# Mutations in a nanobody against a DUF1488 domain-containing protein

The target was a DUF1488 domain-containing protein from Pseudomonadota, possibly a single domain of it.

Target sequence: MSLASTSPPITAQAAQADSIGYLALTFVGKRLPLQVLRSAAGYYIGTFDDHDGPCSRESFEYFPSRDAAAKALATGAWTQRSHP

Starting nanobody, numbered sequentially along the chain: EVQLVESGGGVVQPGGSLRLSCAASGFTLSDYNMYWYRQAAGIERELIAAIVTEGILIYVDSVKGRFTISRDNSENTMYLQMNSLRAEDTGLYYCARLSRPIGEKYTLSEVEYSWGQGTLVTVSS

Predicted starting complex, target first:
């Protein structure tokens, strides 16, 4: 019966539209919301797990400020990384 | 021993169809995130489709609507149905199993795979 078990298919575009981390879902198996995170390299769009901490960096870009990253996230003006 | 054996590749005309199989042994398919990758000559392997936690299906944009990933747990086999094939779909197709089972903790930087040997798909005009 496992062949009949289906979920809606997910693409990077669909994940972004739903504000879900594509890499977190695809490679870690976790459905996590996109958010602005900070690292030594700058701010980025990624996902965070309440138990394990930062889970994925989803954007190619690092942003110079929280506001720049937040604007990019809100407008979709960022580039989805395709692989870990 | 973990083994993944791909089959079903061949030569097909543009617009045609092929169905690839990935027979798994040494583990239960549904316990792991499972992937199809392809590699064209001179290019890095690229993800094309996956079945991940809770049976969620993942596709890259270039194959969505044309390819369908599925599995048959009673046969411990994963499938890739490829329709509307194009010349750019030519390549070596691999199935892959994530090294860690579904539910184990790991980070994106710890992603590792077990790979099959691949099956060749040639789409020729």
């Amino acid at each position: 019966m496992s062949l009949a078990s289906t979920s809606p298919p997910i693409t990077a575009q669909a994940a972004q539209a739903d504000s879900i981390g594509y890499l977190a879902l695809t490679f870690v198996g976790k459905r996590l919301p996109l958010q602005v995170l900070r690292s030594a390299a700058g701010y980025y769009i990624g996902t965070f797990d309440d138990h394990d901490g930062p889970c994925s960096r989803e954007s190619f870009e690092y942003f110079p400020s929280r506001d720049a990253a937040a604007k990019a996230l809100a407008t979709g003006a960022w580039t989805q990384r395709s692989h870990p | 021993e973990v083994q993944l054996v791909e089959s079903g590749g061949g030569v097909v005309q543009p617009g045609g169809s092929l169905r690839l199989s990935c027979a798994a042994s040494g583990f239960t398919l549904s316990d792991y995130n499972m992937y199809w990758y392809r590699q064209a000559a001179g290019i890095e392997r690229e993800l094309i489709a996956a079945i991940v936690t809770e049976g969620i299906l993942i596709y890259v944009d270039s194959v969505k609507g044309r390819f369908t990933i599925s599995r048959d747990n009673s046969e411990n086999t994963m499938y890739l149905q490829m329709n509307s094939l194009r010349a750019e779909d030519t390549g070596l197709y691999y199935c892959a199993r994530l090294s860690r089972p579904i539910g184990e903790k790991y980070t994106l930087s710890e992603v590792e795979y077990s790979w099959g040997q691949g099956t060749l798909v040639t789409v020729s005009s």

All structures and changes in binding described here were predicted by computation, and none was measured.

## Ile58 to Tyr

Changing the nanobody's Ile58 to Tyr, in CDR2, was predicted to be very harmful, and the starting design remained the incumbent. The isoleucine had nestled against target residues Ile10, Tyr22, Leu25 and Thr26, whereas the variant could not be placed reliably on the target. This largely hydrophobic site probably lacked room for an aromatic ring.

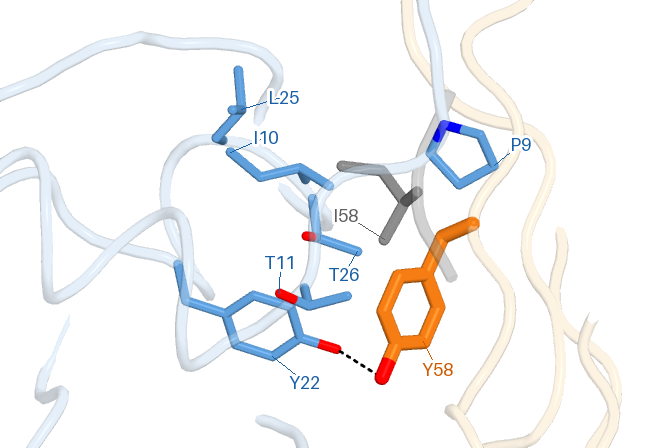
Ile58 to Tyr, with the old side chain gray, the new one orange, and target residues, including Ile10, Tyr22, Leu25 and Thr26, blue. In every panel, a dashed line is a polar contact in that particular model; the text goes by what most predictions agree on, which may be fewer bonds.

## Tyr59 to Phe

Tyr59 to Phe, also in CDR2, was predicted to be harmless but brought no gain, so it was not kept. Either ring lay against the target's Pro9, and the main-chain hydrogen bond with target Ile10 persisted, suggesting that the hydroxyl was dispensable. Elsewhere, the nanobody's Tyr106 lost a hydrogen bond to the backbone of target Val28.

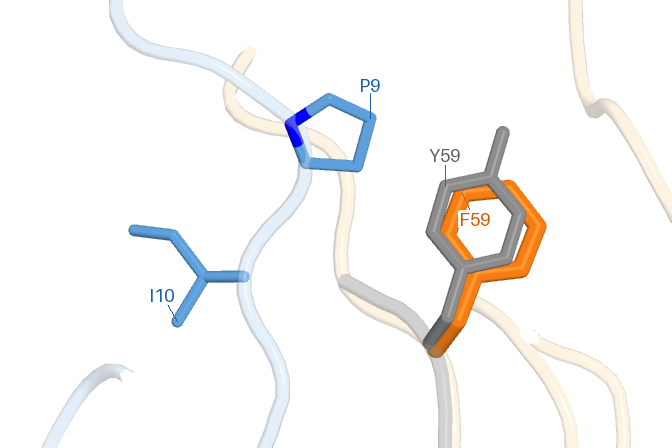
Tyr59 to Phe beside target Pro9 and Ile10.

## Gly55 to Met

The CDR2 mutation Gly55 to Met left predicted binding about the same, and the incumbent stood. Glycine had only grazed the target's Ser7, and the long methionine side chain found no lasting partner.

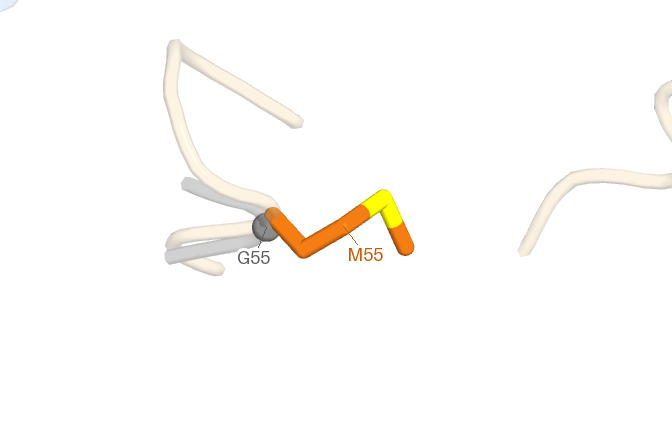
Gly55 to Met, with no target residue near enough to be drawn.

## Thr53 to Ala

Thr53 to Ala, in CDR2, was predicted to be neutral and was not adopted. Threonine had rested against the target's Gly29, which the shorter alanine scarcely reached. That contact apparently contributed little.

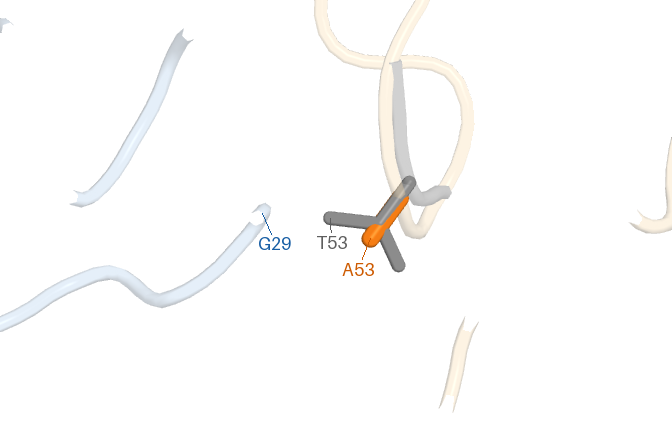
Thr53 to Ala beside target Gly29.

## Leu98 to Asn and Lys105 to Ser

A variant combining Leu98 to Asn and Lys105 to Ser, both in CDR3, was predicted to bind far better and became the incumbent. Leucine had merely brushed the target's Phe27, whereas asparagine hydrogen-bonded to that residue's backbone. At position 105, a salt bridge with target Asp52 gave way to a hydrogen bond. The nanobody also gained contacts with target Cys55, through packing by Thr107 and a main-chain hydrogen bond with Leu108.

The compact polar side chains may have let the loop settle more closely, although neither mutation was tried alone and the credit could not be divided.

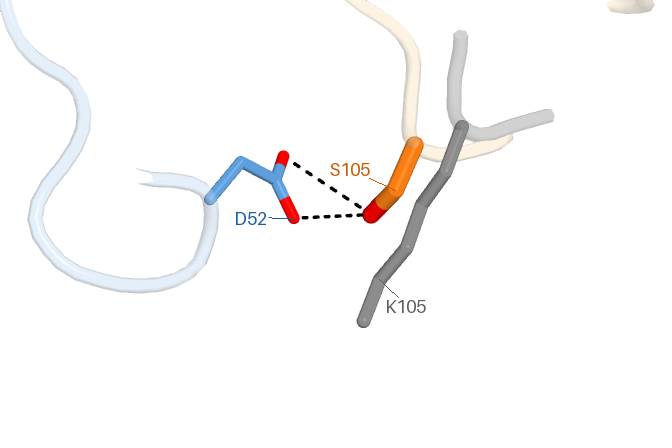
Lys105 to Ser beside target Asp52.

## Tyr35 to Gln

With Tyr35 to Gln in CDR1, the nanobody was predicted to bind worse, and tyrosine was retained. Glutamine preserved the hydrogen bond to the backbone of target Thr26 but lost the ring's packing against Thr26 and Phe27. The nanobody's Tyr106 also exchanged its hydrogen bond to target Phe27 for one to Lys30. A polar group alone seemed insufficient at position 35.

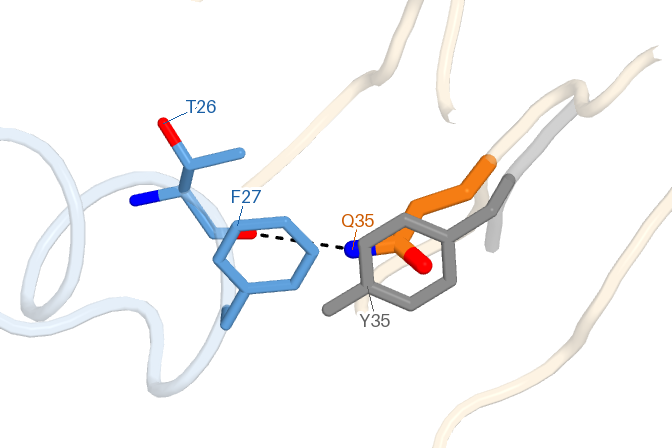
Tyr35 to Gln beside target Thr26 and Phe27.

## Val52 to Lys

Val52 to Lys, in CDR2, was predicted to be severely harmful and was discarded. Valine had sat against the target's Thr26; with lysine, no dependable model of the complex emerged. A long, charged side chain was presumably difficult to accommodate where a small hydrophobic one had fitted.

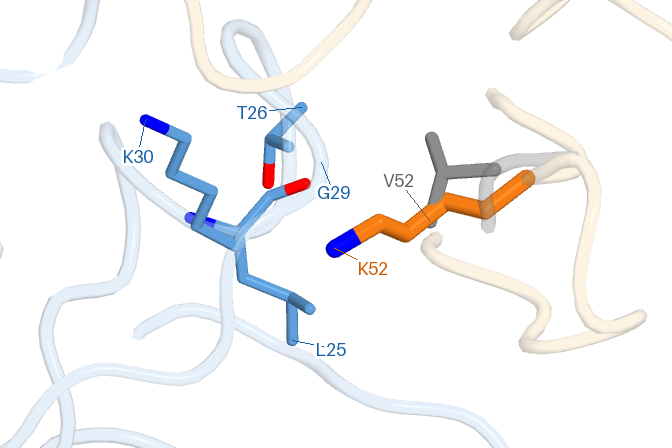
Val52 to Lys, laid onto the incumbent's pose, near target Leu25, Thr26, Gly29 and Lys30.

## Asn33 to Met

The CDR1 mutation Asn33 to Met was predicted to be helpful and was carried forward. Asparagine had made only glancing contact with target Phe27, Val28 and Gly29, while methionine packed against the last two. Its flexible, nonpolar chain probably covered this surface better. In CDR3, Ser105 and the backbone of Tyr106 gained hydrogen bonds to target Lys30, although Tyr106 lost its bond to the Val28 backbone.

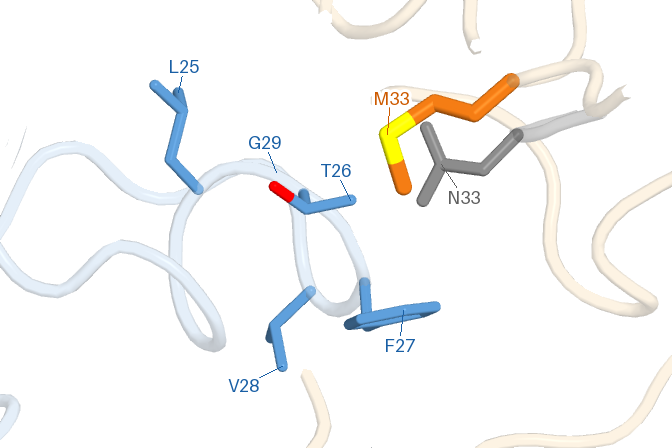
Asn33 to Met along the target stretch from Leu25 to Gly29.

## Glu54 to Asn

Predicted binding hardly moved with Glu54 to Asn in CDR2, and the incumbent was unchanged. Neither residue engaged the target consistently, which may explain why removing the charge mattered so little. The nanobody's Ile56 lost contact with target Ile10 at no evident cost.

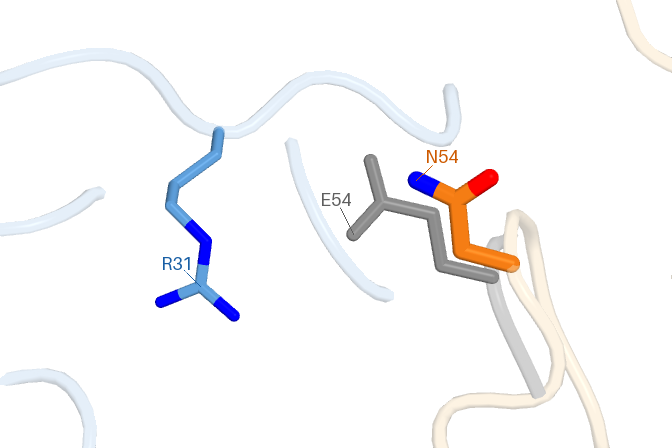
Glu54 to Asn near target Arg31.

## Val52 to Ile

Val52 to Ile was predicted to be harmless, though without an advantage that would displace the incumbent. Isoleucine kept the contact with target Thr26 and also reached Leu25. Taken with the lysine variant, this suggested that the site tolerated a slightly larger aliphatic group without rewarding it.

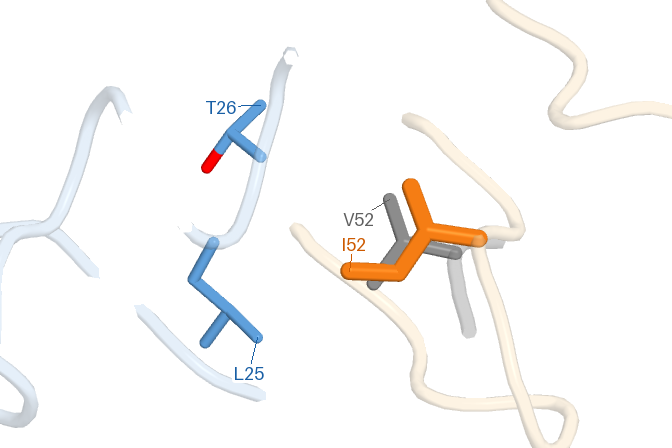
Val52 to Ile beside target Leu25 and Thr26.

## Tyr35 to Phe and Ile56 to Glu

Pairing Tyr35 to Phe in CDR1 with Ile56 to Glu in CDR2 gave a variant predicted to bind far worse, and neither mutation was kept. Phenylalanine still lay against target Thr26 and Phe27 but had no hydroxyl to bond to the Thr26 backbone. Glutamate retained isoleucine's contact with target Ile10 and added a salt bridge with Arg31.

The penalty could have come from the missing hydrogen bond, from placing a charge beside a hydrophobic residue, or from both. The new salt bridge did not make up for it.

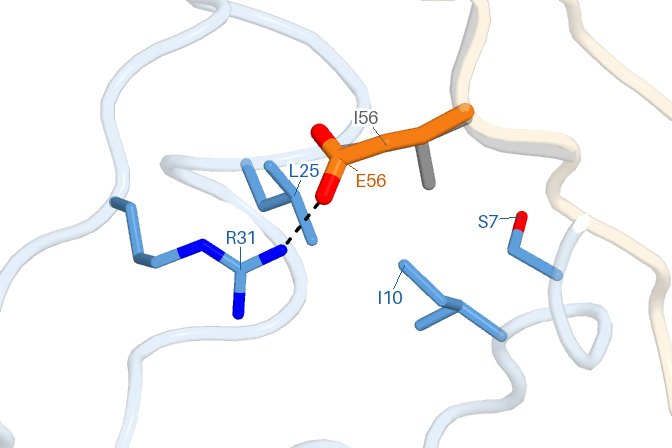
Ile56 to Glu among target Ser7, Ile10, Leu25 and Arg31.

## Ile58 to Phe and Ser105 to Gln

Together, Ile58 to Phe in CDR2 and Ser105 to Gln in CDR3 were predicted to be very harmful, so the incumbent stayed. Ile58 had contacted target Ile10, Tyr22, Leu25 and Thr26, and Ser105 had hydrogen-bonded to target Lys30 and Asp52. The variant's placement was too uncertain to assign new contacts. The earlier tyrosine variant pointed to the ring at position 58 as a likely cause, without excluding a cost from glutamine.

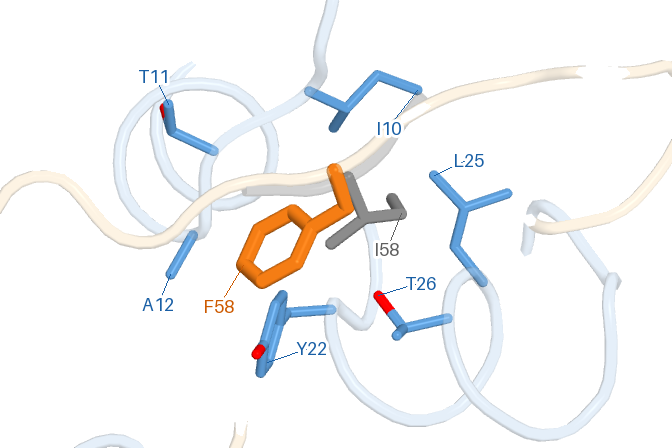
Ile58 to Phe among target residues including Ile10, Tyr22, Leu25 and Thr26.

## Ser105 to Phe and Tyr113 to Phe

The CDR3 pair Ser105 to Phe and Tyr113 to Phe was predicted to be neutral overall and was not adopted. Position 105 traded hydrogen bonds to target Lys30 and Asp52 for packing against those residues and Asp49, while position 113 stayed against target Phe27. The nanobody's framework Leu47 lost contact with Phe27, and its Tyr106 lost the backbone hydrogen bond to Lys30. Such a result could reflect either two inconsequential mutations or opposing effects.

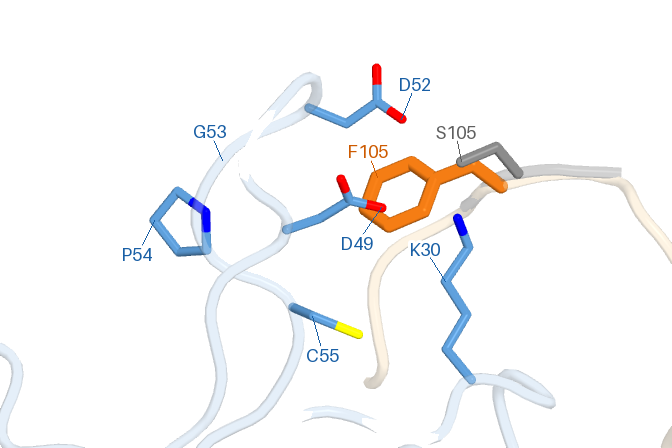
Ser105 to Phe near target residues including Lys30, Asp49 and Asp52.

## Gly55 to Ser

The variant carrying Gly55 to Ser was predicted to bind worse and was set aside. In the incumbent, glycine had lightly touched target Ser5. The new serine formed a backbone hydrogen bond to target Ser7, but the nanobody's Thr53 and Ile56 lost their contacts with target Gly29 and Ile10, respectively. Because methionine had been tolerated in an earlier incumbent, a strict need for glycine seemed unlikely; the new bond may instead have drawn CDR2 out of position.

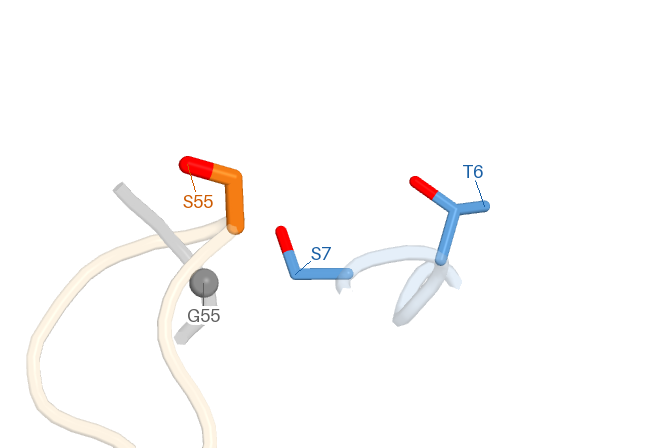
Gly55 to Ser beside target Thr6 and Ser7.

## Tyr106 to Asp

Tyr106 to Asp, in CDR3, was predicted to be strongly harmful and went no further. Tyrosine had leaned on target Val28, hydrogen-bonded to the Phe27 backbone and used its own backbone to bond to Lys30. The variant had no reliably modelled binding arrangement. Short, charged aspartate probably could supply neither the ring's surface nor the hydroxyl's reach.

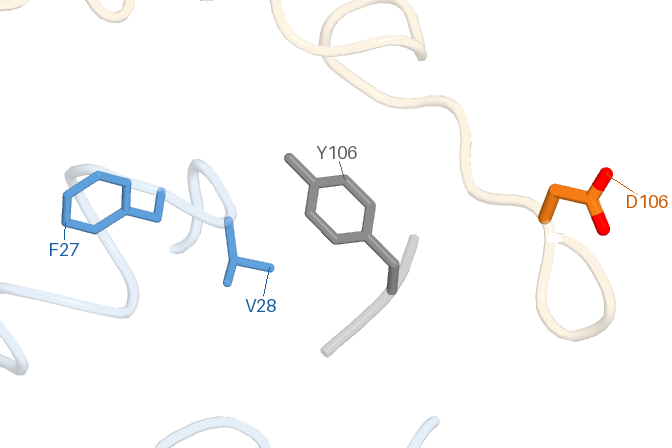
Tyr106 to Asp, laid onto the incumbent's pose, beside target Phe27 and Val28.

## Tyr113 to Phe

On its own, Tyr113 to Phe was predicted to be helpful, and this variant became the incumbent. Both rings rested against target Phe27, and the nanobody's Leu47 again lost contact with that residue, so the contacts did not explain the gain. Comparison with the earlier pair suggested that Ser105 to Phe had cancelled the benefit.

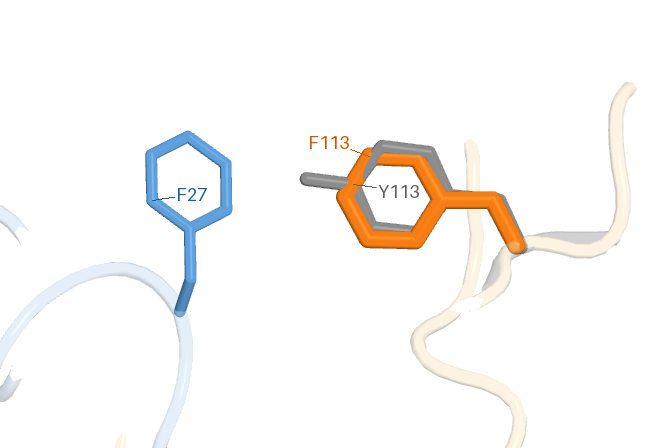
Tyr113 to Phe beside target Phe27.

## The final design and the target's preferences

The best design carried Asn33 to Met, Leu98 to Asn, Lys105 to Ser and Tyr113 to Phe, and was predicted to bind far better than the start, with a confidently modelled interface.

Final sequence: EVQLVESGGGVVQPGGSLRLSCAASGFTLSDYMMYWYRQAAGIERELIAAIVTEGILIYVDSVKGRFTISRDNSENTMYLQMNSLRAEDTGLYYCARNSRPIGESYTLSEVEFSWGQGTLVTVSS

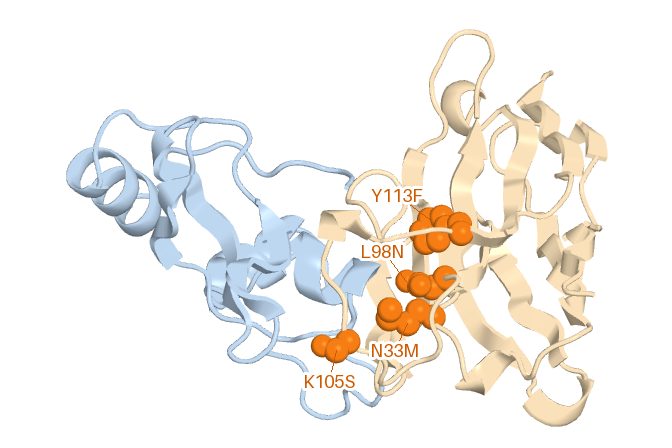
The whole final complex, with the target pale blue, the nanobody pale orange and the side chains that differ from the start as orange spheres.

The predictions favored a binder that covered the target's Leu25 to Gly29 stretch with nonpolar surface while hydrogen-bonding to its backbone. The nanobody's Tyr35 and Tyr106 did both; Met33, Val111, Phe113 and a small aliphatic residue at 52 supplied packing, and Asn98 bonded to the Phe27 backbone. In CDR2, the preferred arrangement placed aliphatic Ile58 against target Ile10 and Tyr22, flanked by main-chain hydrogen bonds from Leu57 and Tyr59 to Ile10. In CDR3, it placed small, polar Ser105 by target Lys30 and Asp52, with Leu108, which was never varied, against Leu23, Phe27 and Val28.

The predictions disfavored an aromatic ring at binder position 58, lysine at 52, aspartate at 106, glutamine at 35, serine at 55, and Phe35 combined with Glu56. Added contacts alone did not ensure better predicted binding, particularly when existing packing or hydrogen bonds were lost in exchange.